The starting design is a 117-residue nanobody (VHH) modelled against a largely helical surface of a lysozyme inhibitor LprI-like N-terminal domain-containing protein from Methylobacteriaceae. All structures and binding effects described here are computed predictions, not experimental observations.

Target sequence: MRSFRAILILSAWALAAPSLAQETDRPASPAKDAAVIEACLTGKETSAQRRTCIGRVSGPCQETPDGSSTVGMMTCFDREHTVWDTLLNRAYREAMAGFDEAGKTDLKGVQQTWLKFRAQACEWPGRVYPGGTIGGPLSAECIMDQTALRALDLMTIRDSLEQR

Starting nanobody sequence: QVQLVESGGGLVQAGDSLRLSCAASGRTFIILLMGWFRQAPGKERERVASILWRNGVTDYADSVKGRFTISRDNAKRTLYLQMNTLKPEDTAVYYCAAIRSISPTYWGQGTQVTVSS

A model of the two together, with the target as the first chain:
Amino acid sequence: MRSFRAILILSAWALAAPSLAQETDRPASPAKDAAVIEACLTGKETSAQRRTCIGRVSGPCQETPDGSSTVGMMTCFDREHTVWDTLLNRAYREAMAGFDEAGKTDLKGVQQTWLKFRAQACEWPGRVYPGGTIGGPLSAECIMDQTALRALDLMTIRDSLEQR
Amino acid sequence: QVQLVESGGGLVQAGDSLRLSCAASGRTFIILLMGWFRQAPGKERERVASILWRNGVTDYADSVKGRFTISRDNAKRTLYLQMNTLKPEDTAVYYCAAIRSISPTYWGQGTQVTVSS
């Protein structure tokens, strides 16, 4: 490991550890964030119903003083994106378990293509709103929304495999 | 699932001021970017102004800079457009919008603004 890379790792680790000690006690724990989304998803069977659960962490997060700045809004979207990323990976594994080898190969290829799509598809806000103050939050919302919608699509595939 | 209702349009003289309002209801916790758009007869809809709902950061079309001011009241869930020094070229139907990054934009039904010479 290069000393430069160790410094970057320590900076990320140090940022996570001390800044929560005094009054930034938002529902910042990943387990609490996941519980909010999971509780909303419980009992919802269609993609349209499940889509109503998008924004349930990031919305309230942005209502706090820390969450309303440009960087704060982007952090709020990243918090919820982390939940949807976890749900996406779980639904992907569950769908993979339901396919034969050809279906697994196809799903893997689609997922790899989707990652490239998401990386590029969320660049448009910076082109429409240069300067970063509007474009940044919109790009972060785009990443969260794309990840959430893909997670829901994978849940539909998983459910269809279970019900065949 | 955001509903938007505009009000405050009307007929005014060139040089007058007018203030538009847009009431938001429904799942308003998903609102990130709001804006005012306008469409004159025979023209495409164009952006007038945008505001980040939570922190008030704004962006304006060049044609309205210095004359129009977008603002919001988070507690009332209301978006405003203050239009000063109105010109006949500002005549249009004005629409309130809640803009999402990848979902269709939510639109109000519009309010007519007519500026006579």

Numbering is sequential along each chain, rather than by an antibody scheme. In CDR1, Arg27 hydrogen-bonds to the backbone of target Thr52 and Ile54, while Leu32 and Leu33 meet a mostly nonpolar target patch that includes Phe77, Tyr129, Ile134 and Leu138. CDR2 reaches from target Ile134 across Met73 to Glu63. CDR3 sets Arg100, Ser101 and Ile102 against the target helix bearing Glu141 and Asp145.

Each trial mutates the baseline, the best nanobody so far. Mutations are carried forward only where stated.

## Trial 1: F29L, L52A

F29L replaces a ring resting on target Gly55 and Arg56, and L52A truncates a leucine lying against target Met73 and Ile134. The pair is a large predicted loss for binding. No reliable complex emerges. Lost nonpolar contact at position 52 is a plausible cause, although neither mutation is isolated.

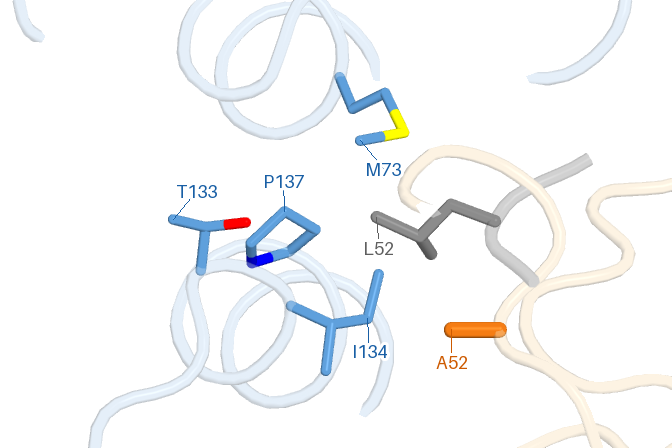
L52A, with the old side chain in gray, the new one in orange, and target Met73, Thr133, Ile134 and Pro137 in blue. Throughout, dashed lines are the polar contacts of just the one model drawn; the discussion ignores those that don't recur across predictions.

## Trial 2: L32R, N55Q

L32R alters the leucine touching target Phe77, Pro137, Leu138 and Glu141, while N55Q lengthens an amide hydrogen-bonded to the backbone of target Ser68. Introduced into the baseline, they severely impair predicted binding. The nanobody's placement becomes uncertain, perhaps because arginine brings bulk and charge into mostly hydrophobic surroundings, though N55Q may contribute.

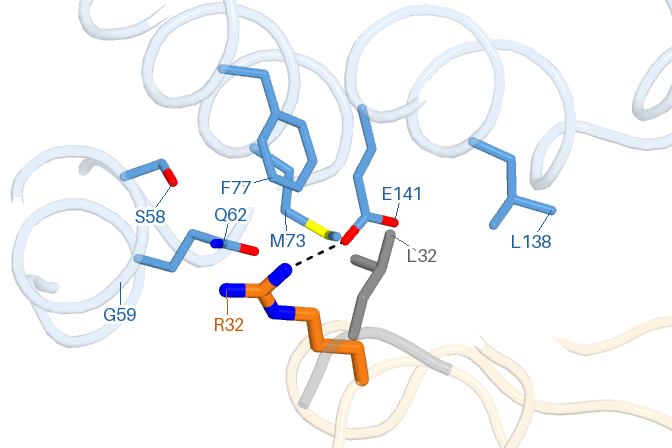
L32R with target Met73, Phe77, Leu138 and Glu141.

## Trial 3: S101F

S101F replaces a serine that hydrogen-bonds to target Trp124, Glu141 and Cys142 and sits against Leu138. Predicted binding is down relative to the baseline. Phe101 contacts target Trp124, Pro125 and Leu138, and binder Leu33 now also reaches Leu138. The hydrogen bonds disappear, however, and the added packing apparently fails to compensate.

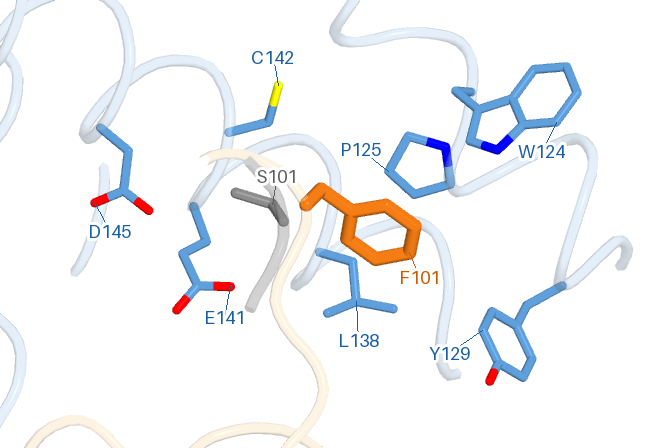
S101F with target Trp124, Pro125, Leu138, Glu141 and Cys142.

## Trial 4: N55M, S101R

N55M removes the amide bonded to target Ser68, and S101R replaces the serine bonded to target Trp124, Glu141 and Cys142. Together they amount to a major loss in computed binding. No dependable pose results. Although its charge complements target Glu141, arginine may be too long for the serine's site; its effect cannot be separated from that of N55M.

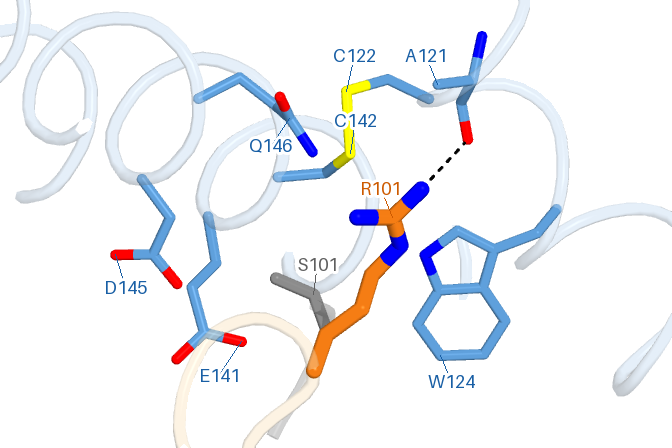
S101R with target Trp124, Glu141, Cys142 and Asp145.

## Trial 5: S101N

S101N exchanges the hydroxyl beside target Glu141 and Cys142 for an amide. In the baseline, this mutation sharply weakens predicted binding. The complex is no longer modelled with confidence, which suggests that polarity is insufficient and that the hydrogen bonds depend on serine's short reach and geometry.

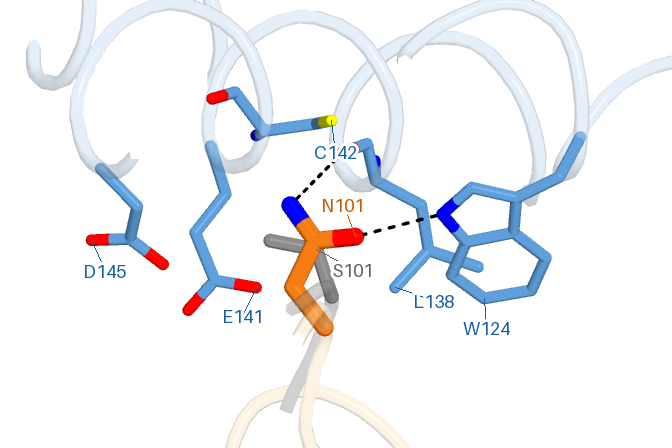
S101N with target Trp124, Leu138, Glu141 and Cys142.

## Trial 6: L52E

L52E places a carboxylate where leucine meets target Met73 and Ile134. Computed binding falls far below the baseline. No clear binding mode remains, probably because these nonpolar neighbours cannot replace the water that a charged group sheds on burial.

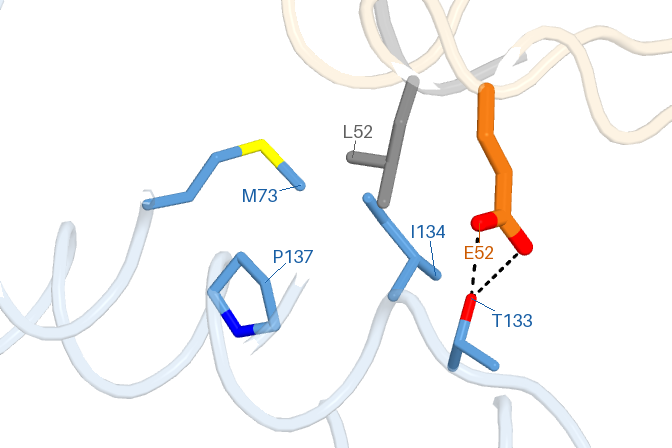
L52E with target Met73, Thr133, Ile134 and Pro137.

## Trial 7: F29Y, S101K

F29Y adds a hydroxyl to the ring on target Gly55 and Arg56, and S101K replaces the serine bonded to target Trp124, Glu141 and Cys142. The predicted result is a heavy loss for binding. New contacts cannot be assigned. S101K is the likelier cause, since both single substitutions of that serine are also unfavorable.

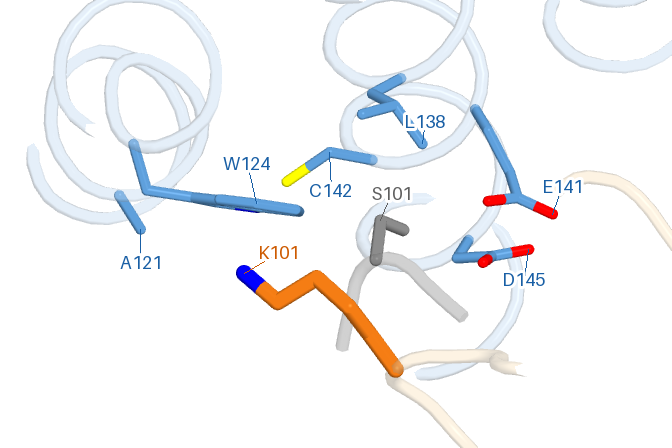
S101K with target Trp124, Leu138, Glu141 and Asp145.

## Trial 8: S50D, R54P

S50D changes a serine that grazes target Tyr129. R54P removes an arginine that lies along target Gln62, Ser68 and Met73 and forms a salt bridge with Glu63. Applied to the baseline, the pair greatly impairs modelled binding. The pose is unresolved. Proline cannot keep the salt bridge and may distort CDR2, while binder Asp50 could add its own penalty.

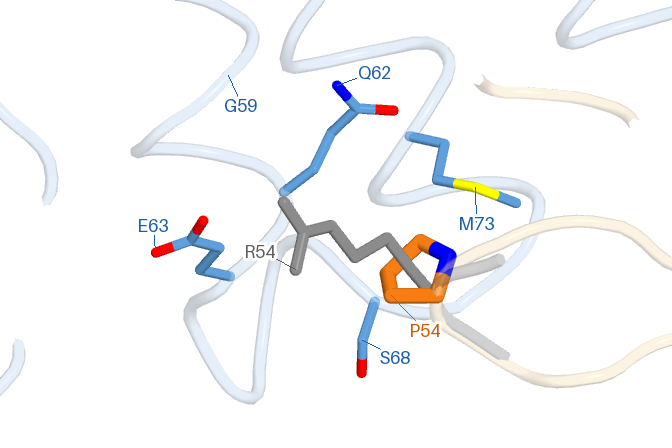
R54P with target Gln62, Glu63, Ser68 and Met73.

## Trial 9: L32M

L32M puts an unbranched hydrophobic side chain in place of the leucine contacting target Phe77, Pro137, Leu138 and Glu141. Predicted binding drops steeply from the baseline. No trustworthy structure is available to explain this, but the site may select for leucine's branched shape as well as its hydrophobicity.

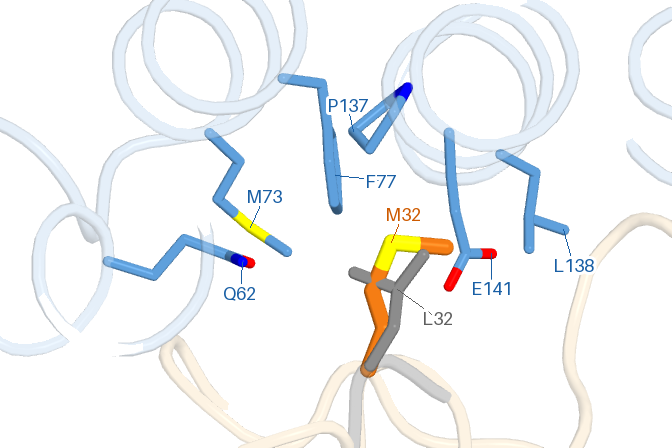
L32M with target Phe77, Pro137, Leu138 and Glu141.

## Trial 10: L52D

L52D substitutes a short acid for the leucine against target Met73 and Ile134. This is a large loss for predicted binding. As with glutamate, the nanobody cannot be placed reliably, pointing to a need for nonpolar contact that neither acid supplies.

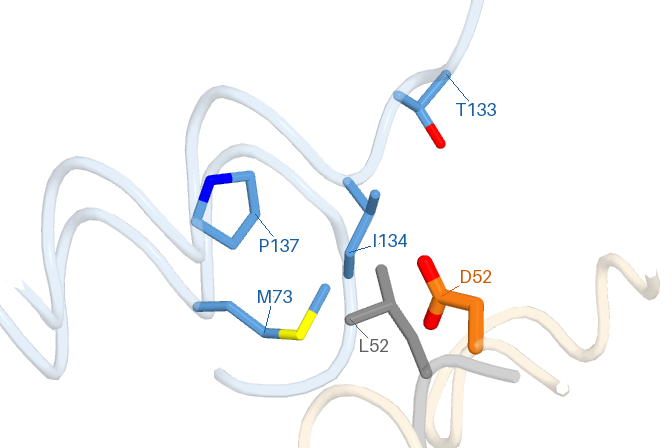
L52D with target Met73, Thr133, Ile134 and Pro137.

## Trial 11: S50A, R100T

S50A trims the serine that lightly touches target Tyr129, and R100T removes the arginine salt-bridged to target Glu141 and Asp145. Built into the baseline, they strongly reduce expected binding. No convincing complex is obtained. Loss of the positive charge facing the acidic helix is a reasonable explanation, although S50A is not excluded.

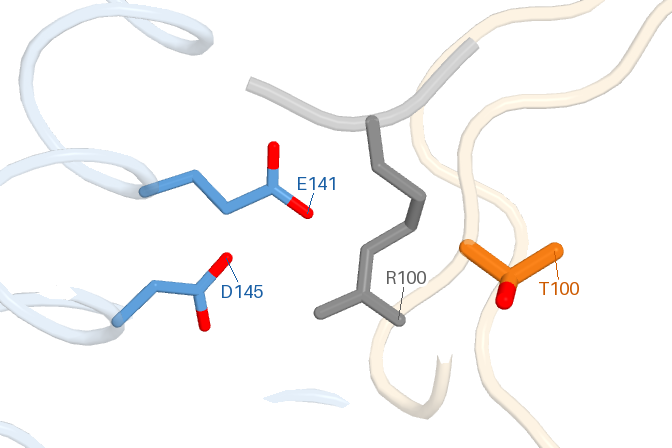
R100T, with the variant superimposed on the earlier design's pose, beside target Glu141 and Asp145.

## Trial 12: F29D, T105D

F29D replaces the ring on target Gly55 and Arg56, while T105D alters a residue with no persistent target contact. Predicted binding is roughly level with the baseline, which is retained. Asp29 only brushes target Gly55 and Gly59, and binder Asp105 forms no lasting contact. The ring therefore seems dispensable, unless the new charges offset its loss.

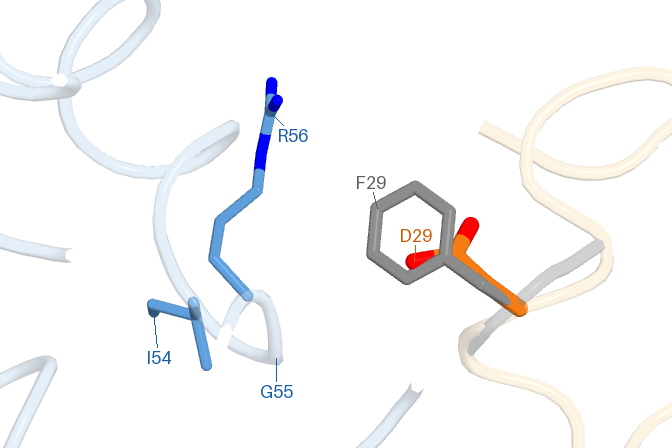
F29D with target Ile54, Gly55 and Arg56.

## Trial 13: S101N, I102T

S101N changes the serine bonded to target Trp124, Glu141 and Cys142, and I102T changes the isoleucine against target Cys142, Asp145, Gln146 and Leu149. The combination is a severe loss for computed binding. The interface is undefined. S101N alone behaves similarly, so little can be inferred about I102T.

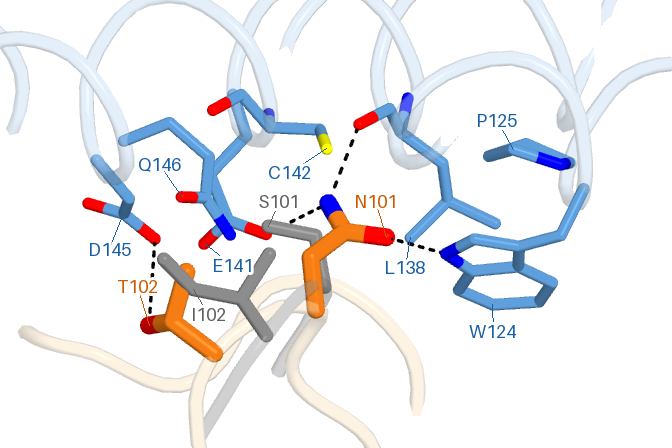
S101N and I102T with target Trp124, Glu141, Cys142, Asp145 and Gln146.

## Trial 14: S50T, R54L

S50T enlarges the serine at the edge of target Tyr129, and R54L replaces the arginine paired with target Glu63. Swapped into the baseline, they drastically weaken predicted binding. No reliable pose is found. Leucine offers packing but no salt bridge, which may account for the result, though position 50 again changes alongside it.

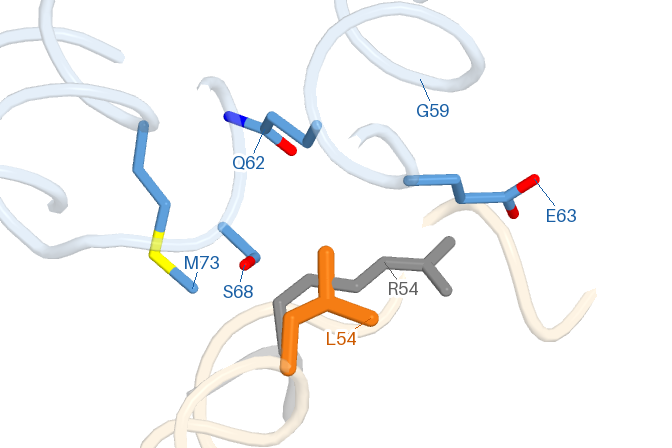
R54L with target Gln62, Glu63, Ser68 and Met73.

## Trial 15: R100K, I102V

R100K exchanges the cation bridging target Glu141 and Asp145, and I102V shortens the side chain on target Cys142, Asp145, Gln146 and Leu149. Predicted binding is up on the baseline, and both mutations are carried forward. Lys100 keeps only the bridge to target Glu141, while binder Val102 loses target Leu149 and retains its other partners. These reduced contacts do not explain the gain, and neither mutation can be credited alone.

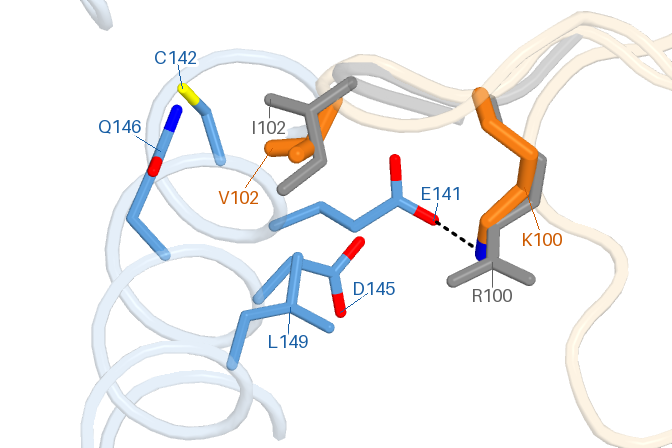
R100K and I102V with target Glu141, Cys142, Asp145, Gln146 and Leu149.

## Trial 16: R54H, V102I

R54H replaces the arginine bridged to target Glu63, and V102I restores isoleucine where valine touches target Cys142, Asp145 and Gln146. The pair represents a large predicted loss for binding. The docking geometry becomes uncertain. Because the starting design accommodates Ile102, suspicion falls mainly on histidine, which is shorter than arginine and mostly uncharged.

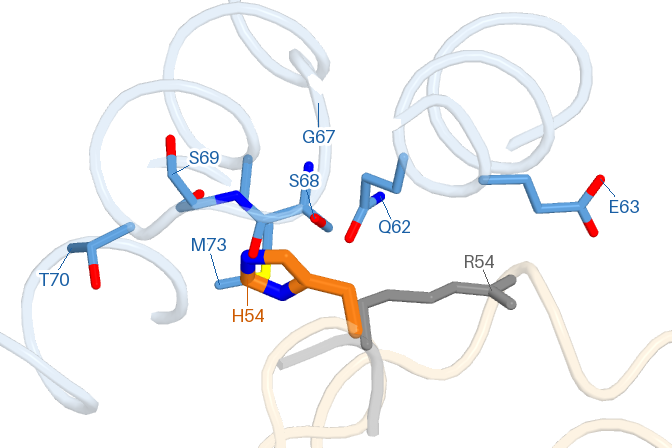
R54H, with the variant superimposed on the earlier design's pose, beside target Gln62, Glu63, Ser68 and Met73.

## Trial 17: D59L

D59L replaces an aspartate in marginal contact with target Ile134. Introduced into the baseline, it strengthens predicted binding and is carried forward. Leu59 rests against target Tyr129. The benefit probably comes from covering this aromatic ring, removing a charge from the rim of a hydrophobic patch, or both.

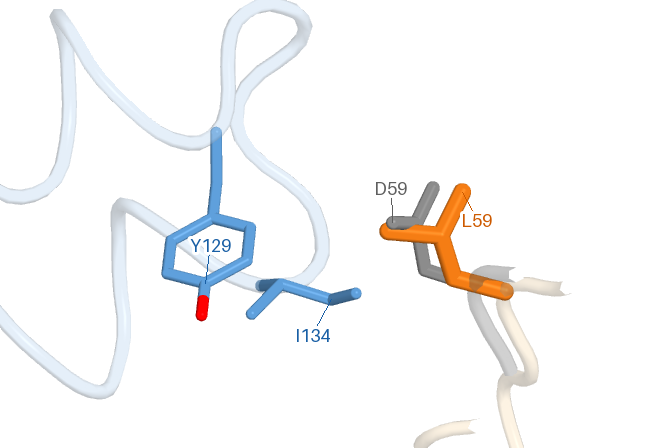
D59L with target Tyr129 and Ile134.

## Trial 18: V57T, S103P

V57T introduces a hydroxyl where valine contacts target Ile134, and S103P changes a CDR3 residue with no consistent target partner. Computed binding rises above the baseline, and both mutations are kept. Thr57 preserves the contact with target Ile134, binder Pro103 still lacks a steady partner, and binder Lys100 gains a salt bridge to target Asp145. Proline may stiffen CDR3 in a favorable conformation, but its contribution is not isolated.

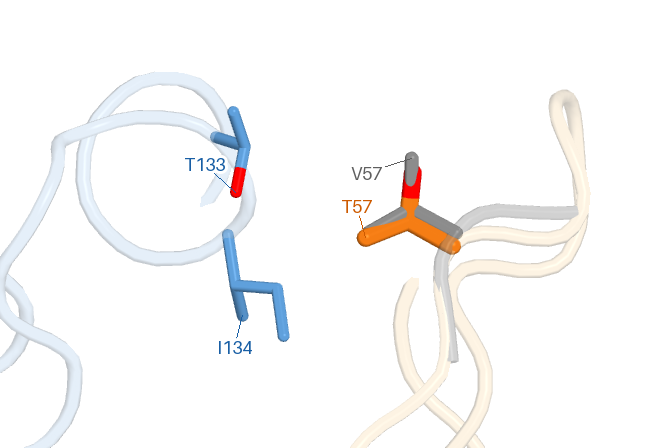
V57T with target Thr133 and Ile134.

## Final design

The best design overall carries V57T, D59L, R100K, I102V and S103P, and its predicted binding is far better than that of the starting nanobody.

Final sequence: QVQLVESGGGLVQAGDSLRLSCAASGRTFIILLMGWFRQAPGKERERVASILWRNGTTLYADSVKGRFTISRDNAKRTLYLQMNTLKPEDTAVYYCAAIKSVPPTYWGQGTQVTVSS

Its interface is modelled with confidence and preserves most of the original contacts. Binder Leu33 additionally touches target Leu138, and framework Arg77 forms a salt bridge with target Glu63. The contacts of binder Asn55 with target Ser68 and of binder Leu52 with target Ile134 no longer appear.

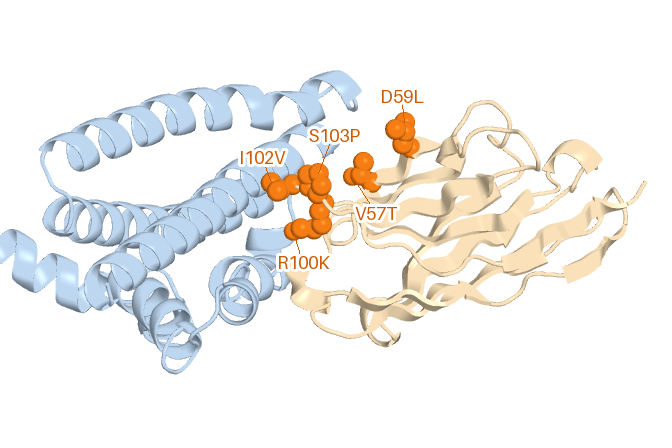
The whole final complex, with the target in pale blue, the binder in pale orange and the side chains that differ from the start as orange spheres.

## What the target favors

Along the target's acidic helix, the predictions favor a cation at binder position 100, a hydrogen-bonding serine at 101 and a branched aliphatic residue at 102. Lys100 with Val102 is the best pairing examined.

Across the target's hydrophobic surface, they favor leucine at binder positions 32, 52 and 59, facing target Phe77 and Leu138, Met73, and Tyr129, respectively. Single mutations support each of these preferences. Arginine appears preferred at binder position 54, opposite target Glu63, although that evidence comes only from paired mutations, as does the support for binder Thr57 with Pro103. Binder Arg27 and Leu33 contact the target in both the starting and final designs but are untested, while position 29 seems more permissive.

The predictions argue against acids at binder position 52, loss of positive charge at 54 or 100, and side chains larger than serine at 101. Even substitutions that look conservative, such as L32M and S101N, carry large predicted penalties, so shape appears to matter at these sites along with chemical class.